# Designing a nanobody against a DUF5082 domain-containing protein

Target, a DUF5082 domain-containing protein from Aureobasidium pullulans: MDALNLNIQQLVESHLEANRTFDATKTALQQSDAAHILTKRNLHLTDLALIQRDREYQQISSALIQSKRKEIEQLKYQIEMRHKDIDTAGMTIAFLQDGLSDNAELMSGPYGSIRAATTDHDPTSELAQSIDESLSAGIDFGIESIRRWECEIEKSTTQIMALESQLAN

Starting nanobody, numbered sequentially along the chain: QVQLVESGGGLVRPGGSLRLSCAASGSISSFIAVGWYRQAPGKQRELVARIFRNGEINYADSVKGRFTISRDNAKNAVYLQMNSLKPEDTAVYYCNAHSDNSEELQYWGQGTQVTVSS

Predicted starting complex, target first:
Amino acid sequence: MDALNLNIQQLVESHLEANRTFDATKTALQQSDAAHILTKRNLHLTDLALIQRDREYQQISSALIQSKRKEIEQLKYQIEMRHKDIDTAGMTIAFLQDGLSDNAELMSGPYGSIRAATTDHDPTSELAQSIDESLSAGIDFGIESIRRWECEIEKSTTQIMALESQLAN
Amino acid sequence: QVQLVESGGGLVRPGGSLRLSCAASGSISSFIAVGWYRQAPGKQRELVARIFRNGEINYADSVKGRFTISRDNAKNAVYLQMNSLKPEDTAVYYCNAHSDNSEELQYWGQGTQVTVSS
């Protein structure tokens, strides 16, 4: 009779131990499922954050490209205006050069030689020299202006090439 | 350093035509202007026609509508088509180039004779 009671107690203890093991396993599975759901949600939130960051990058990149293209357009316009300034100054130089040649020819005429030989002061020679100096100064100013504008064109062209290189990368 | 050589001059009757050519030893597109001047005996040299680097053209009033200047940058050549020639067009015609170089302002050819006579 004591042997039967011992067997019943062993069966009850084995059943209670099996139930504790089942309950622990069930709790562990529930915790694992909760962790899995949280991980899936965090992955989804991370994916949404990456999509939004890509949109922000695309917007910034597009604005930078447009700013560089606008700068290129402005530089091209400046180059066009400098070419027009150079051409205008060139036409002025040609007219002044004609005047310089005409004035030199006037002074080499018969009256110039006679006047130089007969007076200590020759008002016509002084006027001709004053005209020569004025025409030469105008020519020099025009040449200096053209050189300055050619330098500006070269600088603007180099800037355009640098910006175009940045856009190609 | 630039040499200009004229050709195409000659004797022609009033109302006739001639075409002058100017060959340059360097690039004519680098000059401010290229063109033609003429000098009749006992007269001062005068501008006949000039073409600027930007394509603008000047003609003397006495030749407007009768003369046409042109250039060929590939051949480094400048041309003057002279139509309806008059005795008063008789002169030595000089090719000229204007430079923006302060050391050499202008270059001249040696000239070609044009004579308009019956």
């Amino acid at each position: 009779m004591d042997a039967l009671n011992l067997n019943i107690q062993q069966l009850v203890e084995s059943h209670l131990e099996a139930n504790r093991t089942f309950d622990a396993t069930k709790t562990a599975l529930q915790q694992s499922d909760a962790a899995h759901i949280l991980t899936k949600r965090n992955l989804h939130l991370t994916d949404l954050a990456l999509i939004q960051r890509d949109r922000e990058y695309q917007q910034i990149s597009s604005a930078l490209i447009q700013s560089k293209r606008k700068e290129i357009e402005q530089l091209k316009y400046q180059i066009e205006m400098r070419h027009k300034d150079i051409d205008t100054a060139g036409m002025t130089i040609a007219f002044l050069q004609d005047g310089l040649s005409d004035n030199a020819e006037l002074m080499s005429g018969p009256y110039g030689s006679i006047r130089a030989a007969t007076t200590d002061h020759d008002p016509t020679s002084e006027l001709a020299q004053s005209i020569d100096e004025s025409l030469s100064a105008g020519i020099d100013f025009g040449i200096e202006s053209i050189r300055r504008w050619e330098c500006e064109i070269e600088k603007s062209t180099t800037q355009i090439m640098a910006l175009e290189s940045q856009l190609a990368n | 350093q630039v040499q200009l050589v004229e050709s195409g001059g000659g004797l022609v009757r009033p109302g006739g035509s001639l075409r002058l050519s100017c060959a340059a030893s360097g690039s004519i597109s680098s000059f401010i202007a290229v063109g033609w001047y003429r000098q009749a005996p006992g007269k001062q040299r005068e501008l006949v026609a000039r073409i600027f680097r930007n394509g603008e053209i000047n003609y003397a009033d006495s030749v407007k509508g009768r003369f046409t200047i042109s250039r060929d940058n590939a051949k480094n050549a400048v041309y003057l088509q002279m139509n309806s020639l008059k005795p008063e067009d008789t002169a030595v015609y000089y090719c000229n180039a204007h430079s923006d170089n302060s050391e050499e302002l202008q270059y001249w050819g040696q000239g070609t004779q044009v004579t308009v006579s019956s």

All structures and outcomes here are computed predictions, and none has been checked by experiment.

## CDR3 and CDR1 against the target's helices

Problem: Rank H98K against the starting design: which is predicted to bind more strongly?

Solution: The mutant appears stronger and becomes the baseline. In CDR3, binder H98 touches target A94 and hydrogen-bonds to target Q97 and D98. Lysine lies against A94 and Q97 and forms a salt bridge with D98, a charge pairing that may help in this setting.

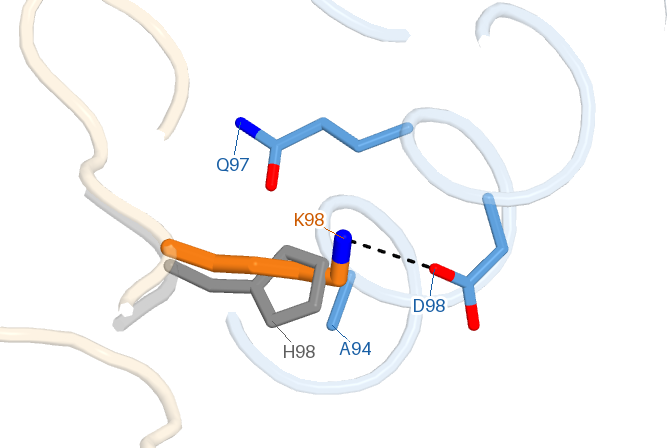
H98K beside target A94, Q97 and D98, with the old side chain gray, the new one orange and the target's residues blue. Throughout, dashed lines are the polar contacts of just the one model drawn; the text follows the consensus of the predictions, so the two can differ.

Problem: Is I32L likely to harm binding?

Solution: No, it is predicted to be neutral, and the baseline keeps I32. Either side chain at this CDR1 position rests on target G90 and I93, suggesting that the patch accepts both hydrophobic shapes.

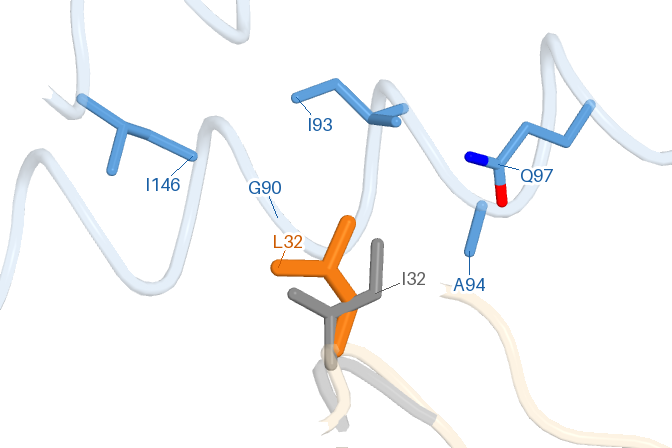
I32L with target G90, I93 and A94.

Problem: Is the K98T mutant likely to gain or lose affinity?

Solution: It is expected to lose a great deal, so K98 stays. The mutant cannot be placed reliably on the target. Short, branched threonine may fail to reach target A94, Q97 and D98 as lysine does.

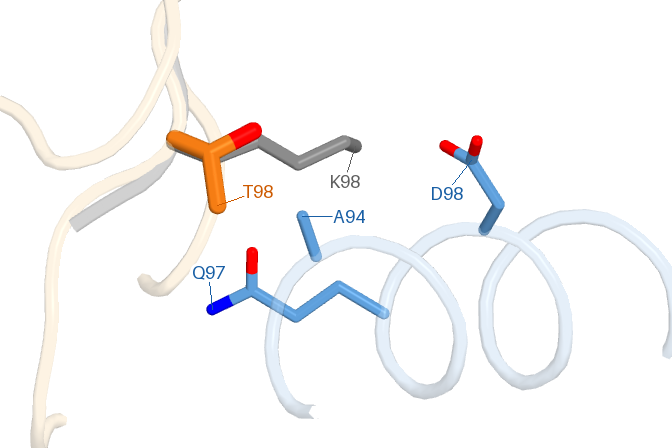
K98T with target A94, Q97 and D98.

Problem: Does S102R affect how the nanobody binds?

Solution: It seems to: predicted binding improves, and R102 joins the baseline. Serine at this CDR3 position only grazes target I143 and R147. Arginine lies against I143, hydrogen-bonds to the backbone of target D140 and forms a salt bridge with target E144. Its reach and positive charge plausibly suit this acidic stretch in the current pose.

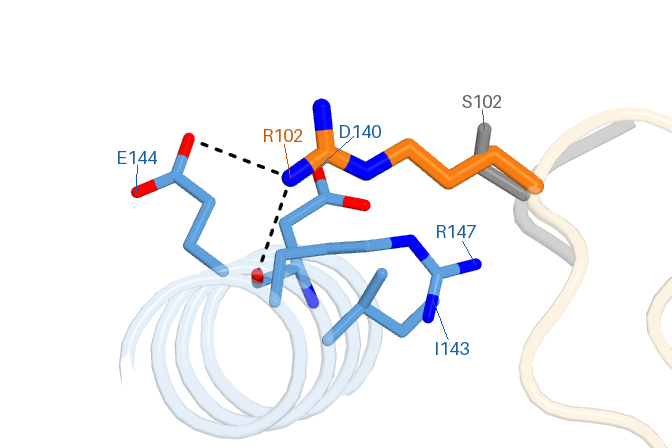
S102R with target D140, I143, E144 and R147.

## The loops around target M91, A94 and Q97

Problem: Does F52M make the binder less effective?

Solution: Yes, predicted binding weakens, and F52 stays. This CDR2 ring covers target M91 and A94, whereas methionine reaches only M91, and binder E56 loses its own contact with M91. A flexible chain probably covers this surface less well than a broad ring.

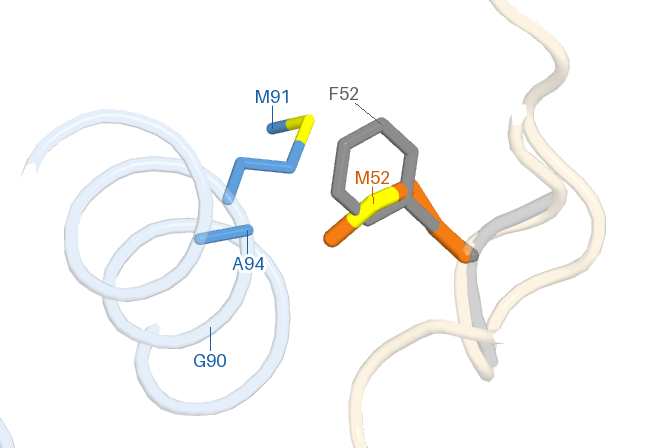
F52M with target G90, M91 and A94.

Problem: Which should bind more strongly, Q106Y or the baseline?

Solution: The baseline, by a wide predicted margin, so it stands. Binder Q106 hydrogen-bonds to target S101, while tyrosine finds no lasting partner. The rigid ring probably cannot put its hydroxyl where the amide sits.

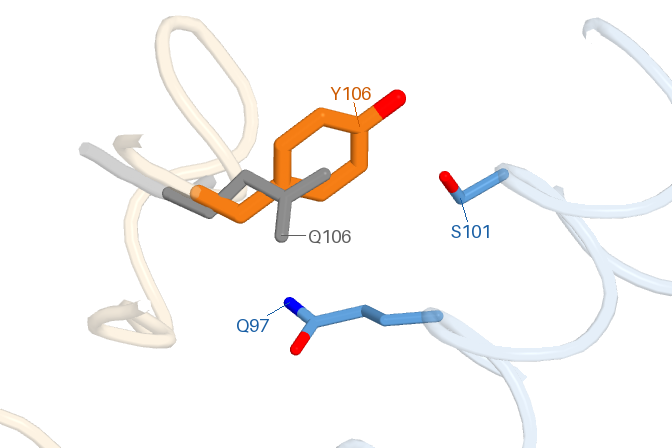
Q106Y with target Q97 and S101.

Problem: Is K98R likely to be harmful?

Solution: Yes, it is predicted to be very harmful, and K98 stays. Arginine keeps the contacts with target A94 and Q97 and the salt bridge with target D98, even adding a hydrogen bond to Q97. Elsewhere, binder I32, Y37 and S99 lose contacts with target I93, D98 and Q97 respectively, while others form, including a salt bridge from binder R53 to target D87. The larger charged group may unsettle its neighbours, but the contacts do not clearly explain so large a loss.

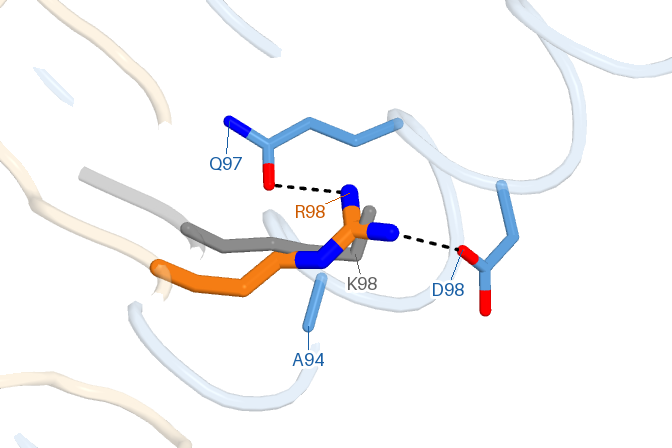
K98R with target A94, Q97 and D98.

Problem: Assess whether I32N is likely to gain or lose affinity.

Solution: A large loss is predicted, and I32 stays. Isoleucine touches target G90, I93 and A94 in this baseline, whereas the mutant has no dependable bound arrangement. Burying a polar amide on that nonpolar patch is probably costly.

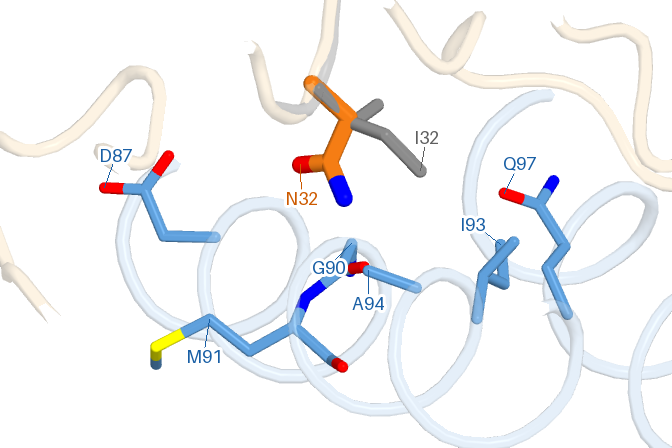
I32N with target G90, I93 and A94.

Problem: Does S99Q have any effect on binding?

Solution: It seems to: modelled binding weakens, so S99 is kept. Binder S99 makes a backbone hydrogen bond with target Q97, but glutamine holds no stable contact and the nanobody shifts. Binder I32, Y37 and K98 lose packing against target I93, D98 and A94 respectively, and new contacts elsewhere apparently fail to compensate. A small residue may help this loop sit properly.

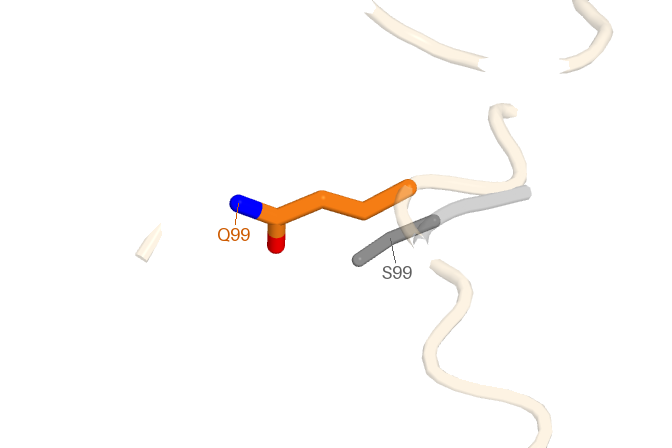
S99Q, with no target residue near enough to be drawn.

## CDR2 near target D87

Problem: Does N54Y leave the nanobody less effective at binding?

Solution: No, it is predicted to be more effective, and Y54 enters the baseline. Asparagine touches only target D87. Tyrosine spreads across target H83, I86, D87 and E150, with a backbone hydrogen bond to D87 and a hydrogen bond to E150. Binder R50 and F52 also gain contacts, and binder D100 no longer sits near the like-charged E150, although binder R102 leaves target I143. The ring seems to bridge two helices and seat CDR2 more snugly.

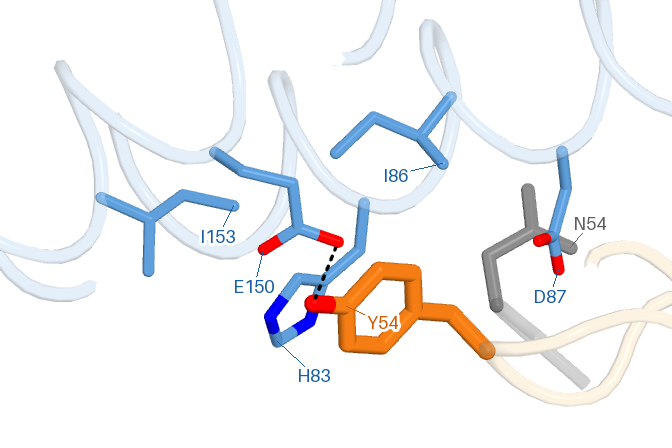
N54Y with target H83, I86, D87 and E150.

Problem: Rank Y54Q against the baseline: which should bind more strongly?

Solution: The baseline is predicted to be far stronger and is retained. Glutamine touches only target D87, giving up H83, I86 and E150, and binder R53 loses its backbone hydrogen bond to D87. Like asparagine, it apparently lacks the breadth to span this site.

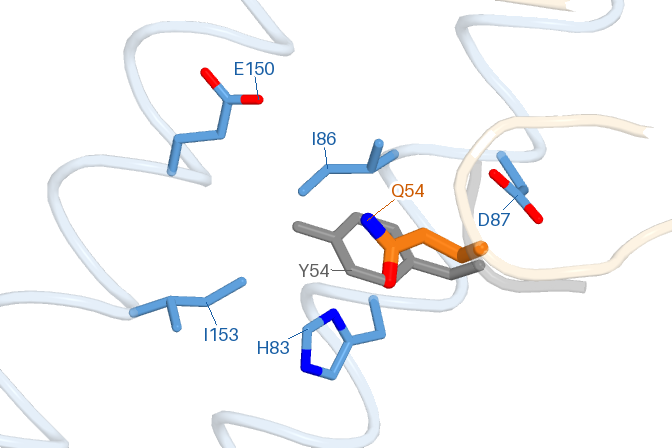
Y54Q with target H83, I86, D87 and E150.

## The flanks of CDR3

Problem: Is the reversion K98H likely to harm binding?

Solution: No, it is predicted to be neutral, and the baseline keeps K98. Histidine gives up the salt bridge with target D98 but still touches target A94 and Q97, hydrogen-bonding to the latter. Binder Q106 gains hydrogen bonds to D98 and the Q97 backbone. These bonds, or the support of binder Y54, may explain why lysine's earlier advantage disappears.

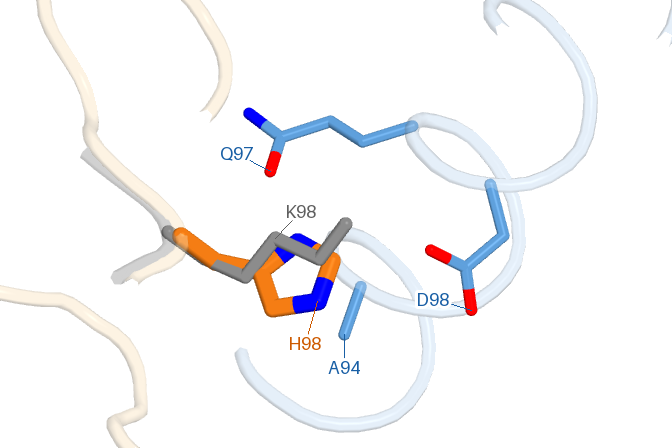
K98H with target A94, Q97 and D98.

Problem: Would K98Y be expected to gain or lose affinity?

Solution: Likely neither: predicted affinity holds, and K98 remains. Tyrosine lies against target A94 and Q97, but the salt bridges from binder K98 and R50 to target D98 vanish. Binder I32 and Y37 lose some packing, while binder R102 and L105 gain some. In this baseline, covering A94 and Q97 may matter more than charge.

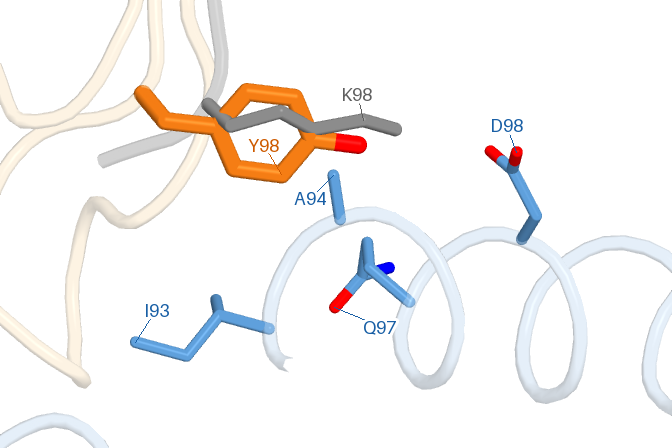
K98Y with target I93, A94, Q97 and D98.

Problem: Tell me whether L105Y affects binding.

Solution: It seems to: predicted binding weakens sharply, so L105 stays. Leucine makes a backbone hydrogen bond with target Q97, whereas tyrosine instead meets target D54. Binder Y54 also loses target E150, and binder E56 loses target M91. The bulky ring may pull the nanobody out of its seating.

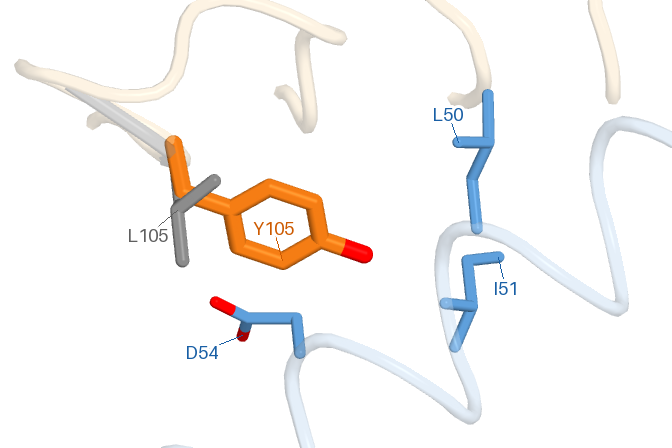
L105Y with target L50, I51 and D54.

## The centre and rim of the interface

Problem: Does F52R make the binder less effective?

Solution: Yes, far less by prediction, and F52 stays. Phenylalanine now covers target D87, G90, M91 and A94, while the mutant yields no trustworthy placement. Despite the nearby acid, this mostly nonpolar surface probably prefers a ring to a flexible, charged chain.

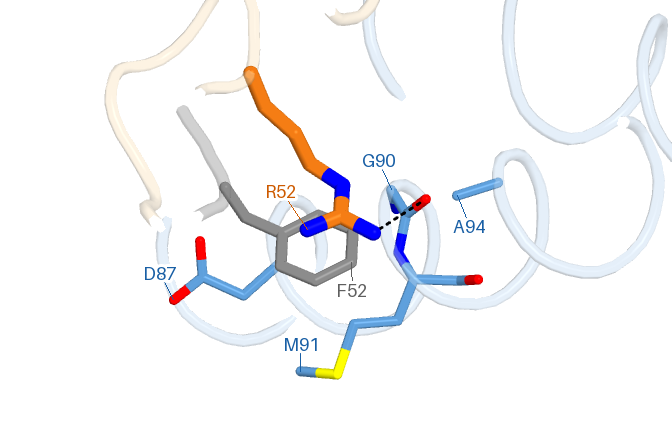
F52R with target D87, G90, M91 and A94.

Problem: Between N58S and the baseline, which is predicted to bind more strongly?

Solution: Neither; they look equivalent, and N58 is kept. This CDR2 asparagine merely brushes target M91 and serine makes no persistent contact, so little seems to be at stake.

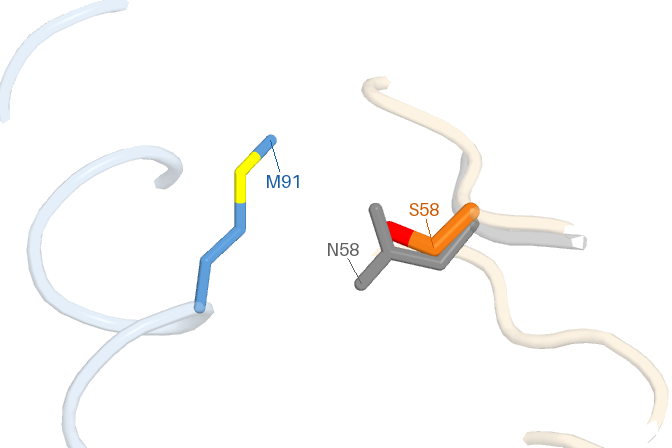
N58S with target M91.

Problem: Is R102G likely to be harmful to binding?

Solution: No, the prediction is neutral, and R102 remains. In this baseline, arginine rests on target D140 and forms a salt bridge with it, but also sits near the positive target R147. Glycine makes no lasting contact. Attraction and repulsion may now roughly cancel, leaving little to lose.

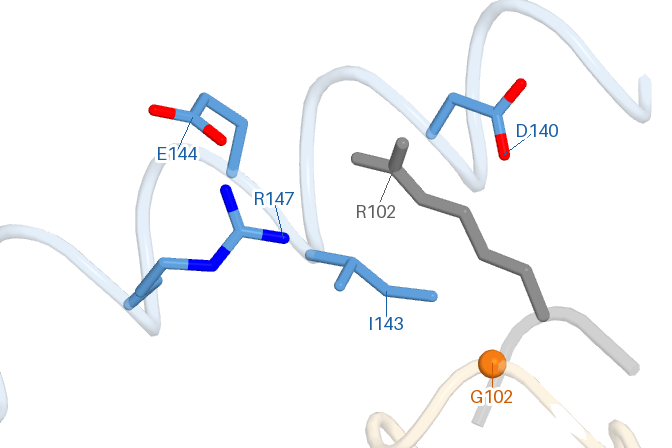
R102G with target D140, I143, E144 and R147.

Problem: Is I32Q likely to gain or lose affinity?

Solution: It is predicted to lose heavily, so I32 stays. Isoleucine sits on target G90 and I93, while no reliable complex emerges with glutamine. Since leucine is tolerated and neither amide is, polarity is the likely cause.

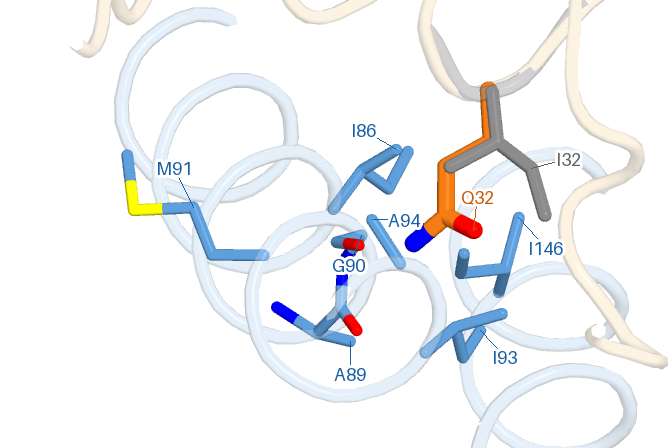
I32Q with target G90, I93 and A94.

## The whole interface

The best design is N54Y/H98K/S102R, which has a confidently modelled interface and is predicted to bind far better than the start.

Its sequence: QVQLVESGGGLVRPGGSLRLSCAASGSISSFIAVGWYRQAPGKQRELVARIFRYGEINYADSVKGRFTISRDNAKNAVYLQMNSLKPEDTAVYYCNAKSDNREELQYWGQGTQVTVSS

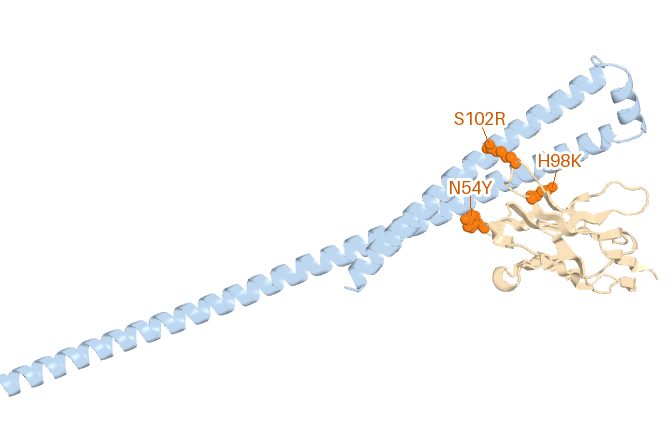
The final complex, with the target pale blue, the binder pale orange and the side chains of N54Y/H98K/S102R as orange spheres.

The predictions favor a binder that covers the target helix from H83 to S101. Its nonpolar middle, at G90, M91, I93 and A94, suits isoleucine or leucine at binder position 32 and phenylalanine at 52. Tyrosine at 54 links target H83, I86 and D87 to E150. Further along, binder S99 and L105 supply backbone hydrogen bonds to target Q97, and binder Q106 bonds to target S101.

Positive charge helps only in some settings. Binder K98 and R102 each improve predicted binding when introduced, but once Y54 is present, histidine or tyrosine at 98, or glycine at 102, does about as well.

The predictions disfavor amides at binder positions 32 and 54, methionine or arginine at 52, threonine or arginine at 98, glutamine at 99, and tyrosine at 105 or 106.